The target is a polyketide cyclase/dehydrase/lipid transport protein from Actinoplanes.

Target sequence: MNAADPSERETAVTDARIVDVEQSDGRVVVRVLAAGTTTVAVVERLHDPRVHPHIPIGTRERQHLRMMVDDIPVRLRPGAGRYSRHSYRVVAEHEGHAYLYRPKSPDTSRLLRDGFRLGDFTITSRGEVDADWHGEPGPVDVAVGHALAAAFGAGANFFLVSLLDLVSQAEPAH

Starting binder: GERERRLMEGIRKLARRLAALMKKEGEENMTPEERAYDTSPAFLAMILDLMADLYLEKQGAPPLSPENREELKREFIALFR

Computed backbone of the complex, before any changes:
């Protein structure tokens, strides 16, 4: 369930926040409408790097990525995405706050701000992002979380790409 | 039987290689606290399950017995102490 379907849930109807996520090749735009104000987060792939099709935004290399919230830069530091859960972390620094987005389970990642848990993001079987927030996140928190989830995915499923590479190089069973 | 033993050895070989890669990355890039978080037994068990499933699919093989699957997970976790 997401907040964009108010006809199905009491919480969706009483939630004054609407989240819209647009994705295209190399670009994520998240719009959060709350109390008549729109907060916009953008993640873009820059130049023509090698594109990794299993990464939604196409790359984890920070020199080829730009992130903004309402035209204010976010310092984005993605991990390289290798053979550790740690390597799939993404750090995003914005206006004095440090966000940490990290894998929690095969399909879920956790967003923290300044060390405090904000919420969990799950990728559904249909590729949609479902957010489960702790407490009362602000519109910027919501925009950052959805942007990171859309750009980098959720959970340890991207660790699966590294495992596929490892297995593909395995000798046949003898 | 014999096929299952060969599959188990294939998975063990991959598990040892994966453990080496994970340890090297941890030593080069993580604090002790981060390494402990990254290599919890529950997470390692999940990773071994994923890798084993991928290997078996590549081999066109049926699932291993639950007993053998648990043995592989215990062995993998033990590589991290």
């Amino acid at each position: 369930m997401n907040a964009a379907d108010p006809s199905e849930r009491e919480t969706a109807v009483t939630d004054a926040r609407i989240v819209d996520v647009e994705q295209s090749d190399g670009r994520v735009v998240v719009r959060v409408l709350a109390a008549g104000t729109t907060t916009v987060a953008v993640v873009e792939r820059l130049h023509d790097p090698r594109v990794h099709p299993h990464i939604p935004i196409g790359t984890r290399e920070r020199q080829h990525l730009r992130m903004m919230v309402d035209d204010i830069p976010v310092r984005l530091r993605p991990g390289a995405g290798r053979y550790s859960r740690h390597s799939y972390r993404v750090v995003a620094e914005h206006e004095g706050h440090a966000y940490l987005y990290r894998p929690k389970s095969p399909d879920t990642s956790r967003l923290l701000r300044d060390g405090f848990r904000l919420g969990d993001f799950t990728i559904t079987s249909r590729g949609e992002v479902d957010a489960d927030w702790h407490g009362e996140p602000g519109p910027v928190d919501v925009a950052v979380g959805h942007a990171l989830a859309a750009a980098f995915g959720a959970g340890a499923n991207f660790f699966l790409v590294s495992l596929l590479d490892l297995v593909s190089q395995a000798e046949p069973a003898h | 039987g014999e096929r299952e033993r060969r599959l188990m050895e294939g998975i063990r070989k991959l598990a040892r290689r994966l453990a080496a890669l994970m340890k090297k990355e941890g030593e080069e890039n993580m604090t002790p606290e981060e390494r402990a978080y990254d290599t919890s037994p529950a997470f390692l068990a999940m990773i071994l399950d994923l890798m084993a499933d991928l290997y078996l699919e590549k081999q066109g093989a049926p699932p291993l017995s639950p007993e053998n699957r648990e043995e592989l997970k215990r062995e993998f976790i033990a590589l991290f102490r």

Every structure and every effect on binding described here is a computational prediction, not a measurement.

## Round 1: E25F

In the binder's first helix, E25 rests against target R82, Y83 and S84, hydrogen bonding to the backbone of the last two and to the S84 side chain. Is predicted binding tighter, looser or the same with E25F?

Far looser, so the starting design remains the reference. No reliable binding pose emerges, probably because phenylalanine cannot accept those hydrogen bonds.

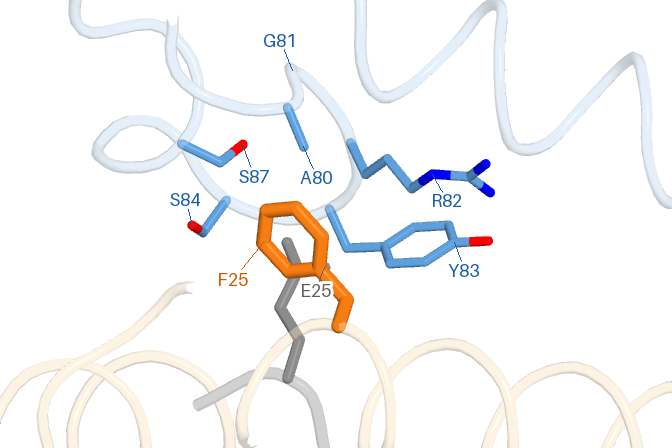
E25F, with the old side chain gray, the new one orange, and target residues including R82, Y83 and S84 blue. Only one of the repeated predictions is pictured each time, with dashes for its possible hydrogen bonds; the discussion ignores those that don't recur across predictions.

## Round 2: Y37H

Binder Y37, in helix 2, lies against target R85 and hydrogen bonds to it through its own backbone. Is Y37H a favourable mutation?

It is predicted to be neutral, and the reference stands. Histidine loses the packing but keeps the backbone bond, suggesting that the tyrosine ring adds little.

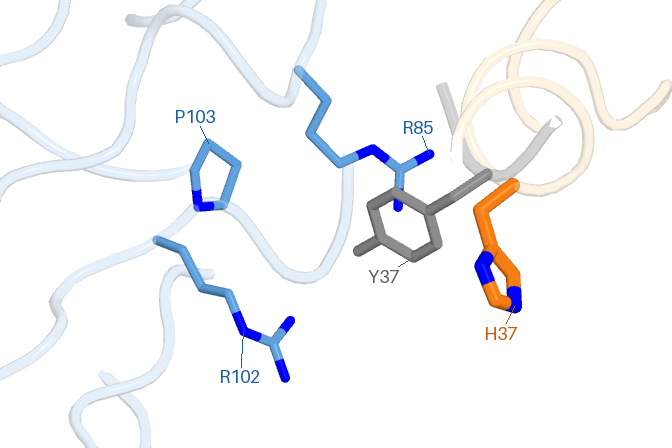
Y37H beside target R85, R102 and P103.

## Round 3: D38S

Binder D38, also in helix 2, contacts target S84 and R85 and hydrogen bonds to the R85 backbone. Could D38S strengthen binding?

No, predicted binding falls sharply, and the mutation is dropped. The binder finds no dependable placement; serine may be too short to replace the carboxylate.

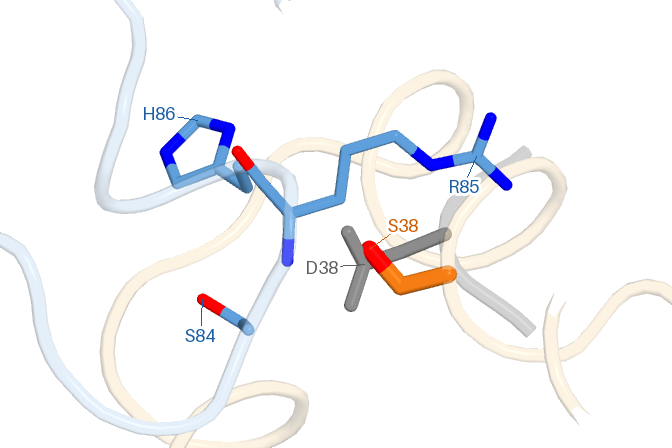
D38S overlaid on the reference pose, with target S84, R85 and H86.

## Round 4: D38Y

Does D38Y, replacing that same backbone-binding aspartate with an aromatic residue, tighten binding, loosen it or leave it alone?

Modelled binding is much looser, and D38 stays. The pose is again uncertain. Since a smaller residue also fails, the missing carboxylate is a likelier cause than bulk alone.

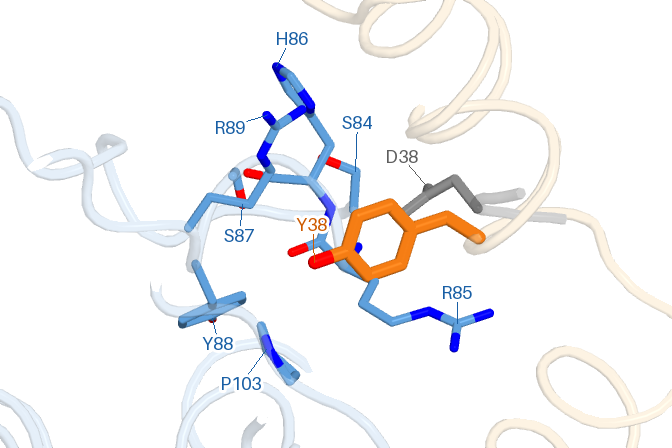
D38Y overlaid on the reference pose, with target S84 through R89 and P103.

## Round 5: E34D

Binder E34, in helix 2, only grazes target H86 and R89. Would E34D be a helpful change?

The prediction is neutral, so it is not kept. D34 forms a salt bridge with target R85, and binder E25 gains one with target R82, but binder Y37 loses its bond to R85. These changes may cancel.

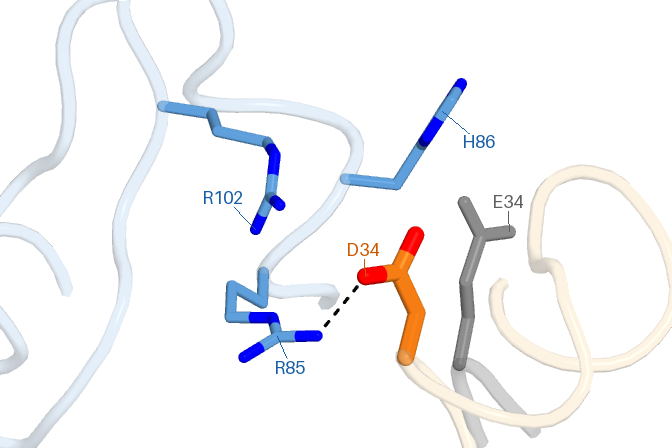
E34D near target R85, H86 and R102.

## Round 6: S40E

S40 sits in a binder loop, just within reach of target R85. Could S40E boost affinity?

Yes, predicted binding improves, and this becomes the reference. E40 makes a salt bridge with R85, and the bridge from binder E25 to target R82 appears again. Unlike in round 5, no hydrogen bond is lost, which may explain the gain.

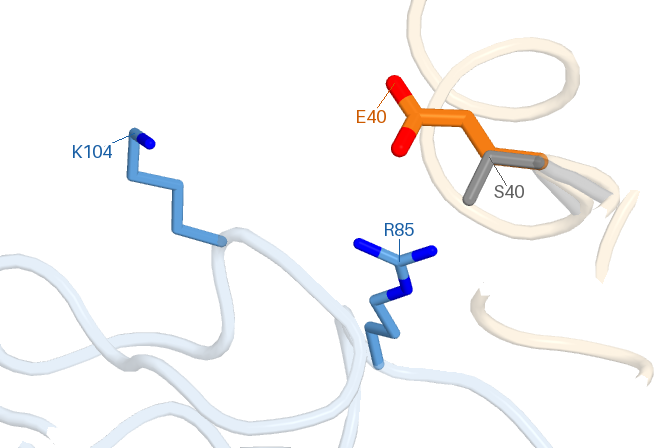
S40E with target R85 and K104.

## Round 7: M22W

Binder M22, in helix 1, leans on target Y83. What is the verdict on M22W: tighter, looser or the same?

Far tighter in the prediction, making this the new reference. Tryptophan spans target Y83, S84 and R85, while binder D38 shifts its packing from target S84 to H86. The broad ring probably covers this stretch more fully.

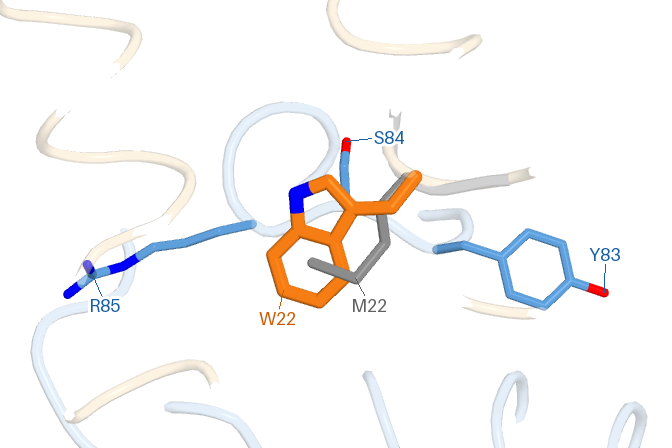
M22W beside target Y83, S84 and R85.

## Round 8: E25N and Y55K

Binder E25 bonds to target R82, Y83 and S84, while Y55, in helix 3, rests on target V167 and A170. Are E25N and Y55K favourable together?

No, they are predicted to be strongly unfavourable, and neither is kept. There is no trustworthy pose. Round 1 makes the loss of E25 a suspect, but the two effects cannot be separated.

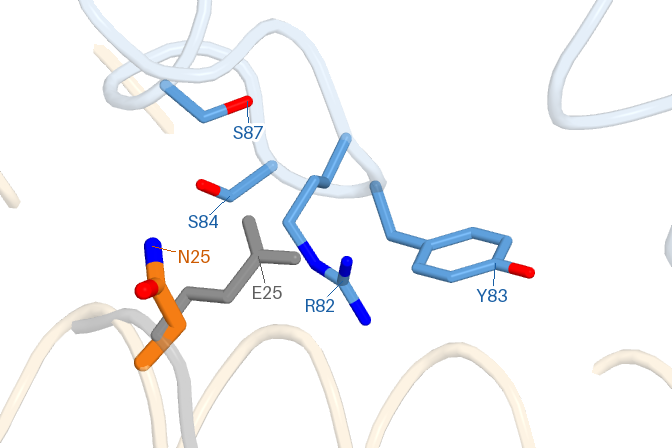
E25N overlaid on the reference pose, with target R82, Y83, S84 and S87.

## Round 9: L54N

Binder L54, in helix 3, nestles against target L163 and L164. Might L54N improve binding?

No, computed binding is far weaker, so the reference holds. Asparagine touches only L164, and binder E25 loses its packing against target S84, though contacts form elsewhere. A small polar amide probably suits this hydrophobic surface poorly.

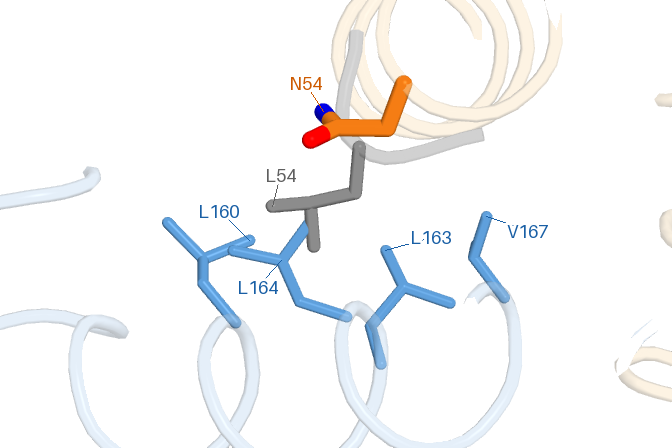
L54N among target L160, L163, L164 and V167.

## Round 10: Y55F

Y55F removes the hydroxyl from the binder ring lying on target V167 and A170. Is the result tighter, looser or unchanged?

Predicted binding is about the same, and Y55 stays. Phenylalanine keeps both contacts, so the hydroxyl seems dispensable. Binder E25 loses its salt bridge to target R82 without evident cost.

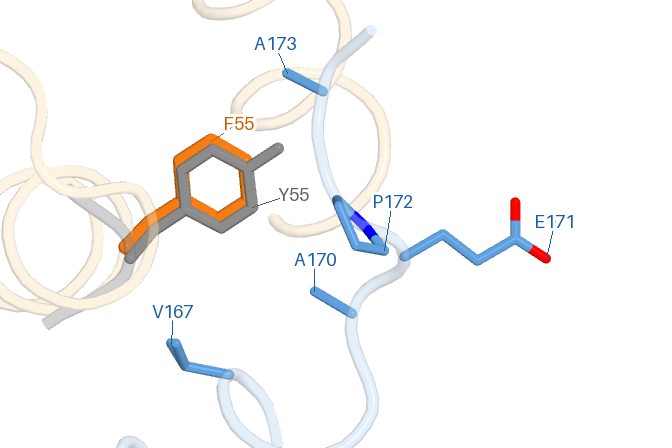
Y55F near target V167, A170 and E171.

## Round 11: K58A

Binder K58, in helix 3, touches target V167 and hydrogen bonds to the backbone of V167 and S168. Does K58A help or harm?

Neither, by the prediction, and the reference is unchanged. Alanine merely brushes V167. The lost bonds may be worth little because water can replace them.

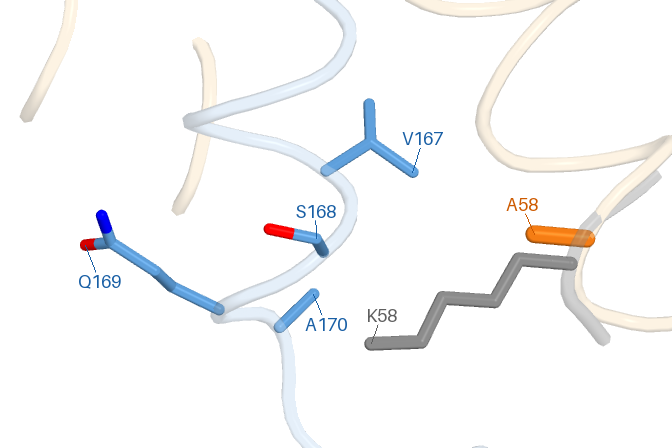
K58A beside target V167 through A170.

## Round 12: L7Y and L18Y

In binder helix 1, L7 scarcely reaches target A173, while L18 fits against target Y83, L163 and L166. Could L7Y with L18Y raise affinity?

No, expected affinity drops steeply, and both are discarded. Y7 settles against A173 and Y18 adds a hydrogen bond to the Y83 backbone, but binder W22 loses contact with target Y83 and R85. Y18 may crowd the tryptophan, although neither mutation is tested alone.

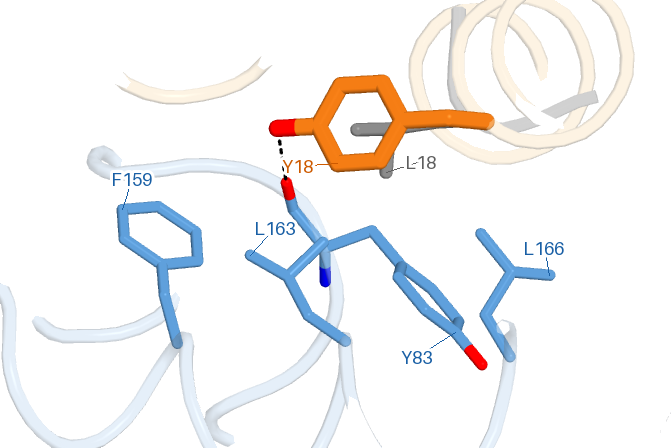
L18Y among target Y83, F159, L163 and L166.

## Round 13: D38A

Binder D38 now hydrogen bonds to the backbone of target R85 and H86. Is binding tighter, looser or level with D38A?

Far looser, as modelled, so the aspartate remains. No convincing pose is found. Alanine's side chain cannot hydrogen bond, which again points to a need for the carboxylate.

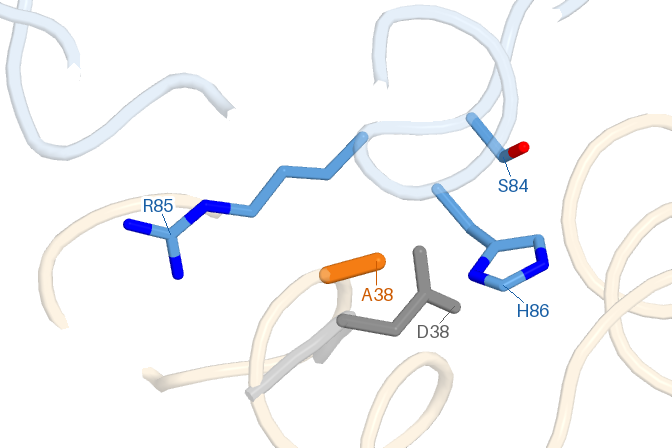
D38A overlaid on the reference pose, with target S84, R85 and H86.

## Round 14: I47Y and L54W

In binder helix 3, I47 contacts target F159 and L163, and L54 contacts target L163 and L164. Is combining I47Y and L54W favourable?

Yes, predicted binding improves, and both enter the reference. The pose shifts, with Y47 on target L160 and L163 and W54 on L164. Binder L50 gains target P106 and A156, while binder L14 and R17 give up some contacts. Larger rings plausibly suit this hydrophobic face, but neither can be credited alone.

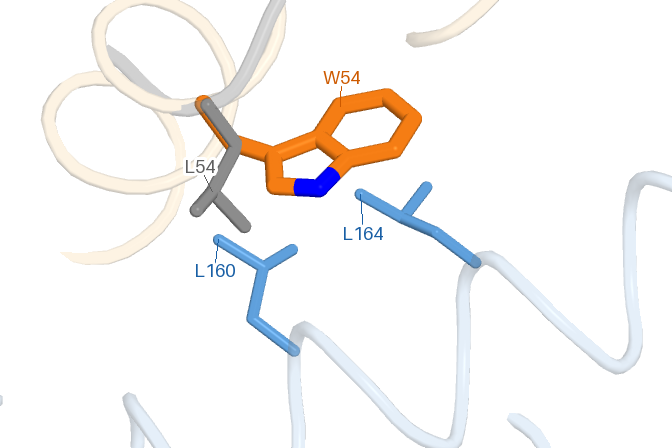
L54W with target L160 and L164.

## Round 15: F43I

Binder F43, in helix 3, sits against target R85 and K104. Could F43I enhance binding?

No, binding is expected to stay level, and F43 is retained. Isoleucine touches target R85 and S105, and a few other contacts come and go, so an aromatic ring seems unnecessary here.

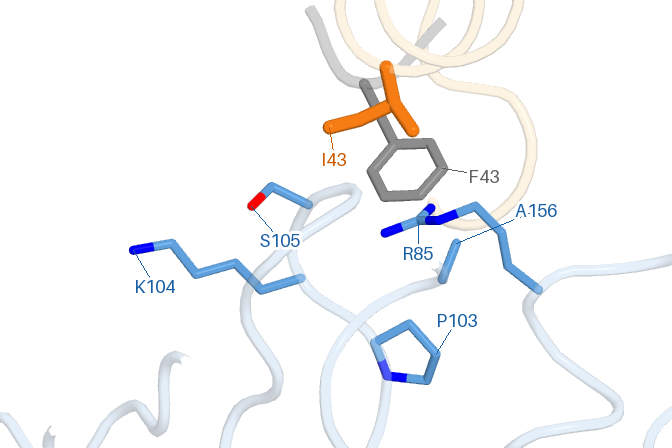
F43I near target R85, K104 and S105.

## What does this target want from a binder?

The best design comes from round 14. It carries M22W, S40E, I47Y and L54W, and is predicted to bind far better than the start.

Final binder: GERERRLMEGIRKLARRLAALWKKEGEENMTPEERAYDTEPAFLAMYLDLMADWYLEKQGAPPLSPENREELKREFIALFR

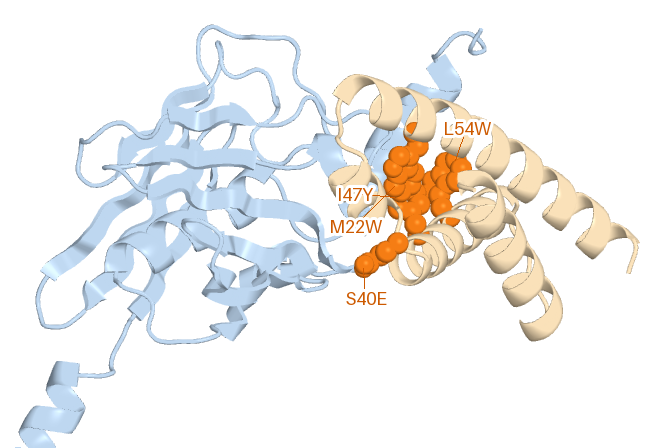
The final complex, with the target pale blue, the binder pale orange and the mutated side chains as orange spheres.

The predictions favor carboxylates at binder positions 25 and 38, hydrogen bonding to the target backbone from Y83 to H86. Every variant lacking either loses a reliable pose. They also favor tryptophan at binder position 22, lying across the same stretch. Glutamate at 40 helps when introduced, though its salt bridge to target R85 is not among the final contacts.

Along the target helix bearing L160, L163 and L164, the predictions favor large hydrophobic side chains: binder L18, and Y47 together with W54. They argue against a small polar residue at 54 and against the tyrosine pair at 7 and 18. The single mutations at binder positions 34, 37, 43, 55 and 58 make little predicted difference.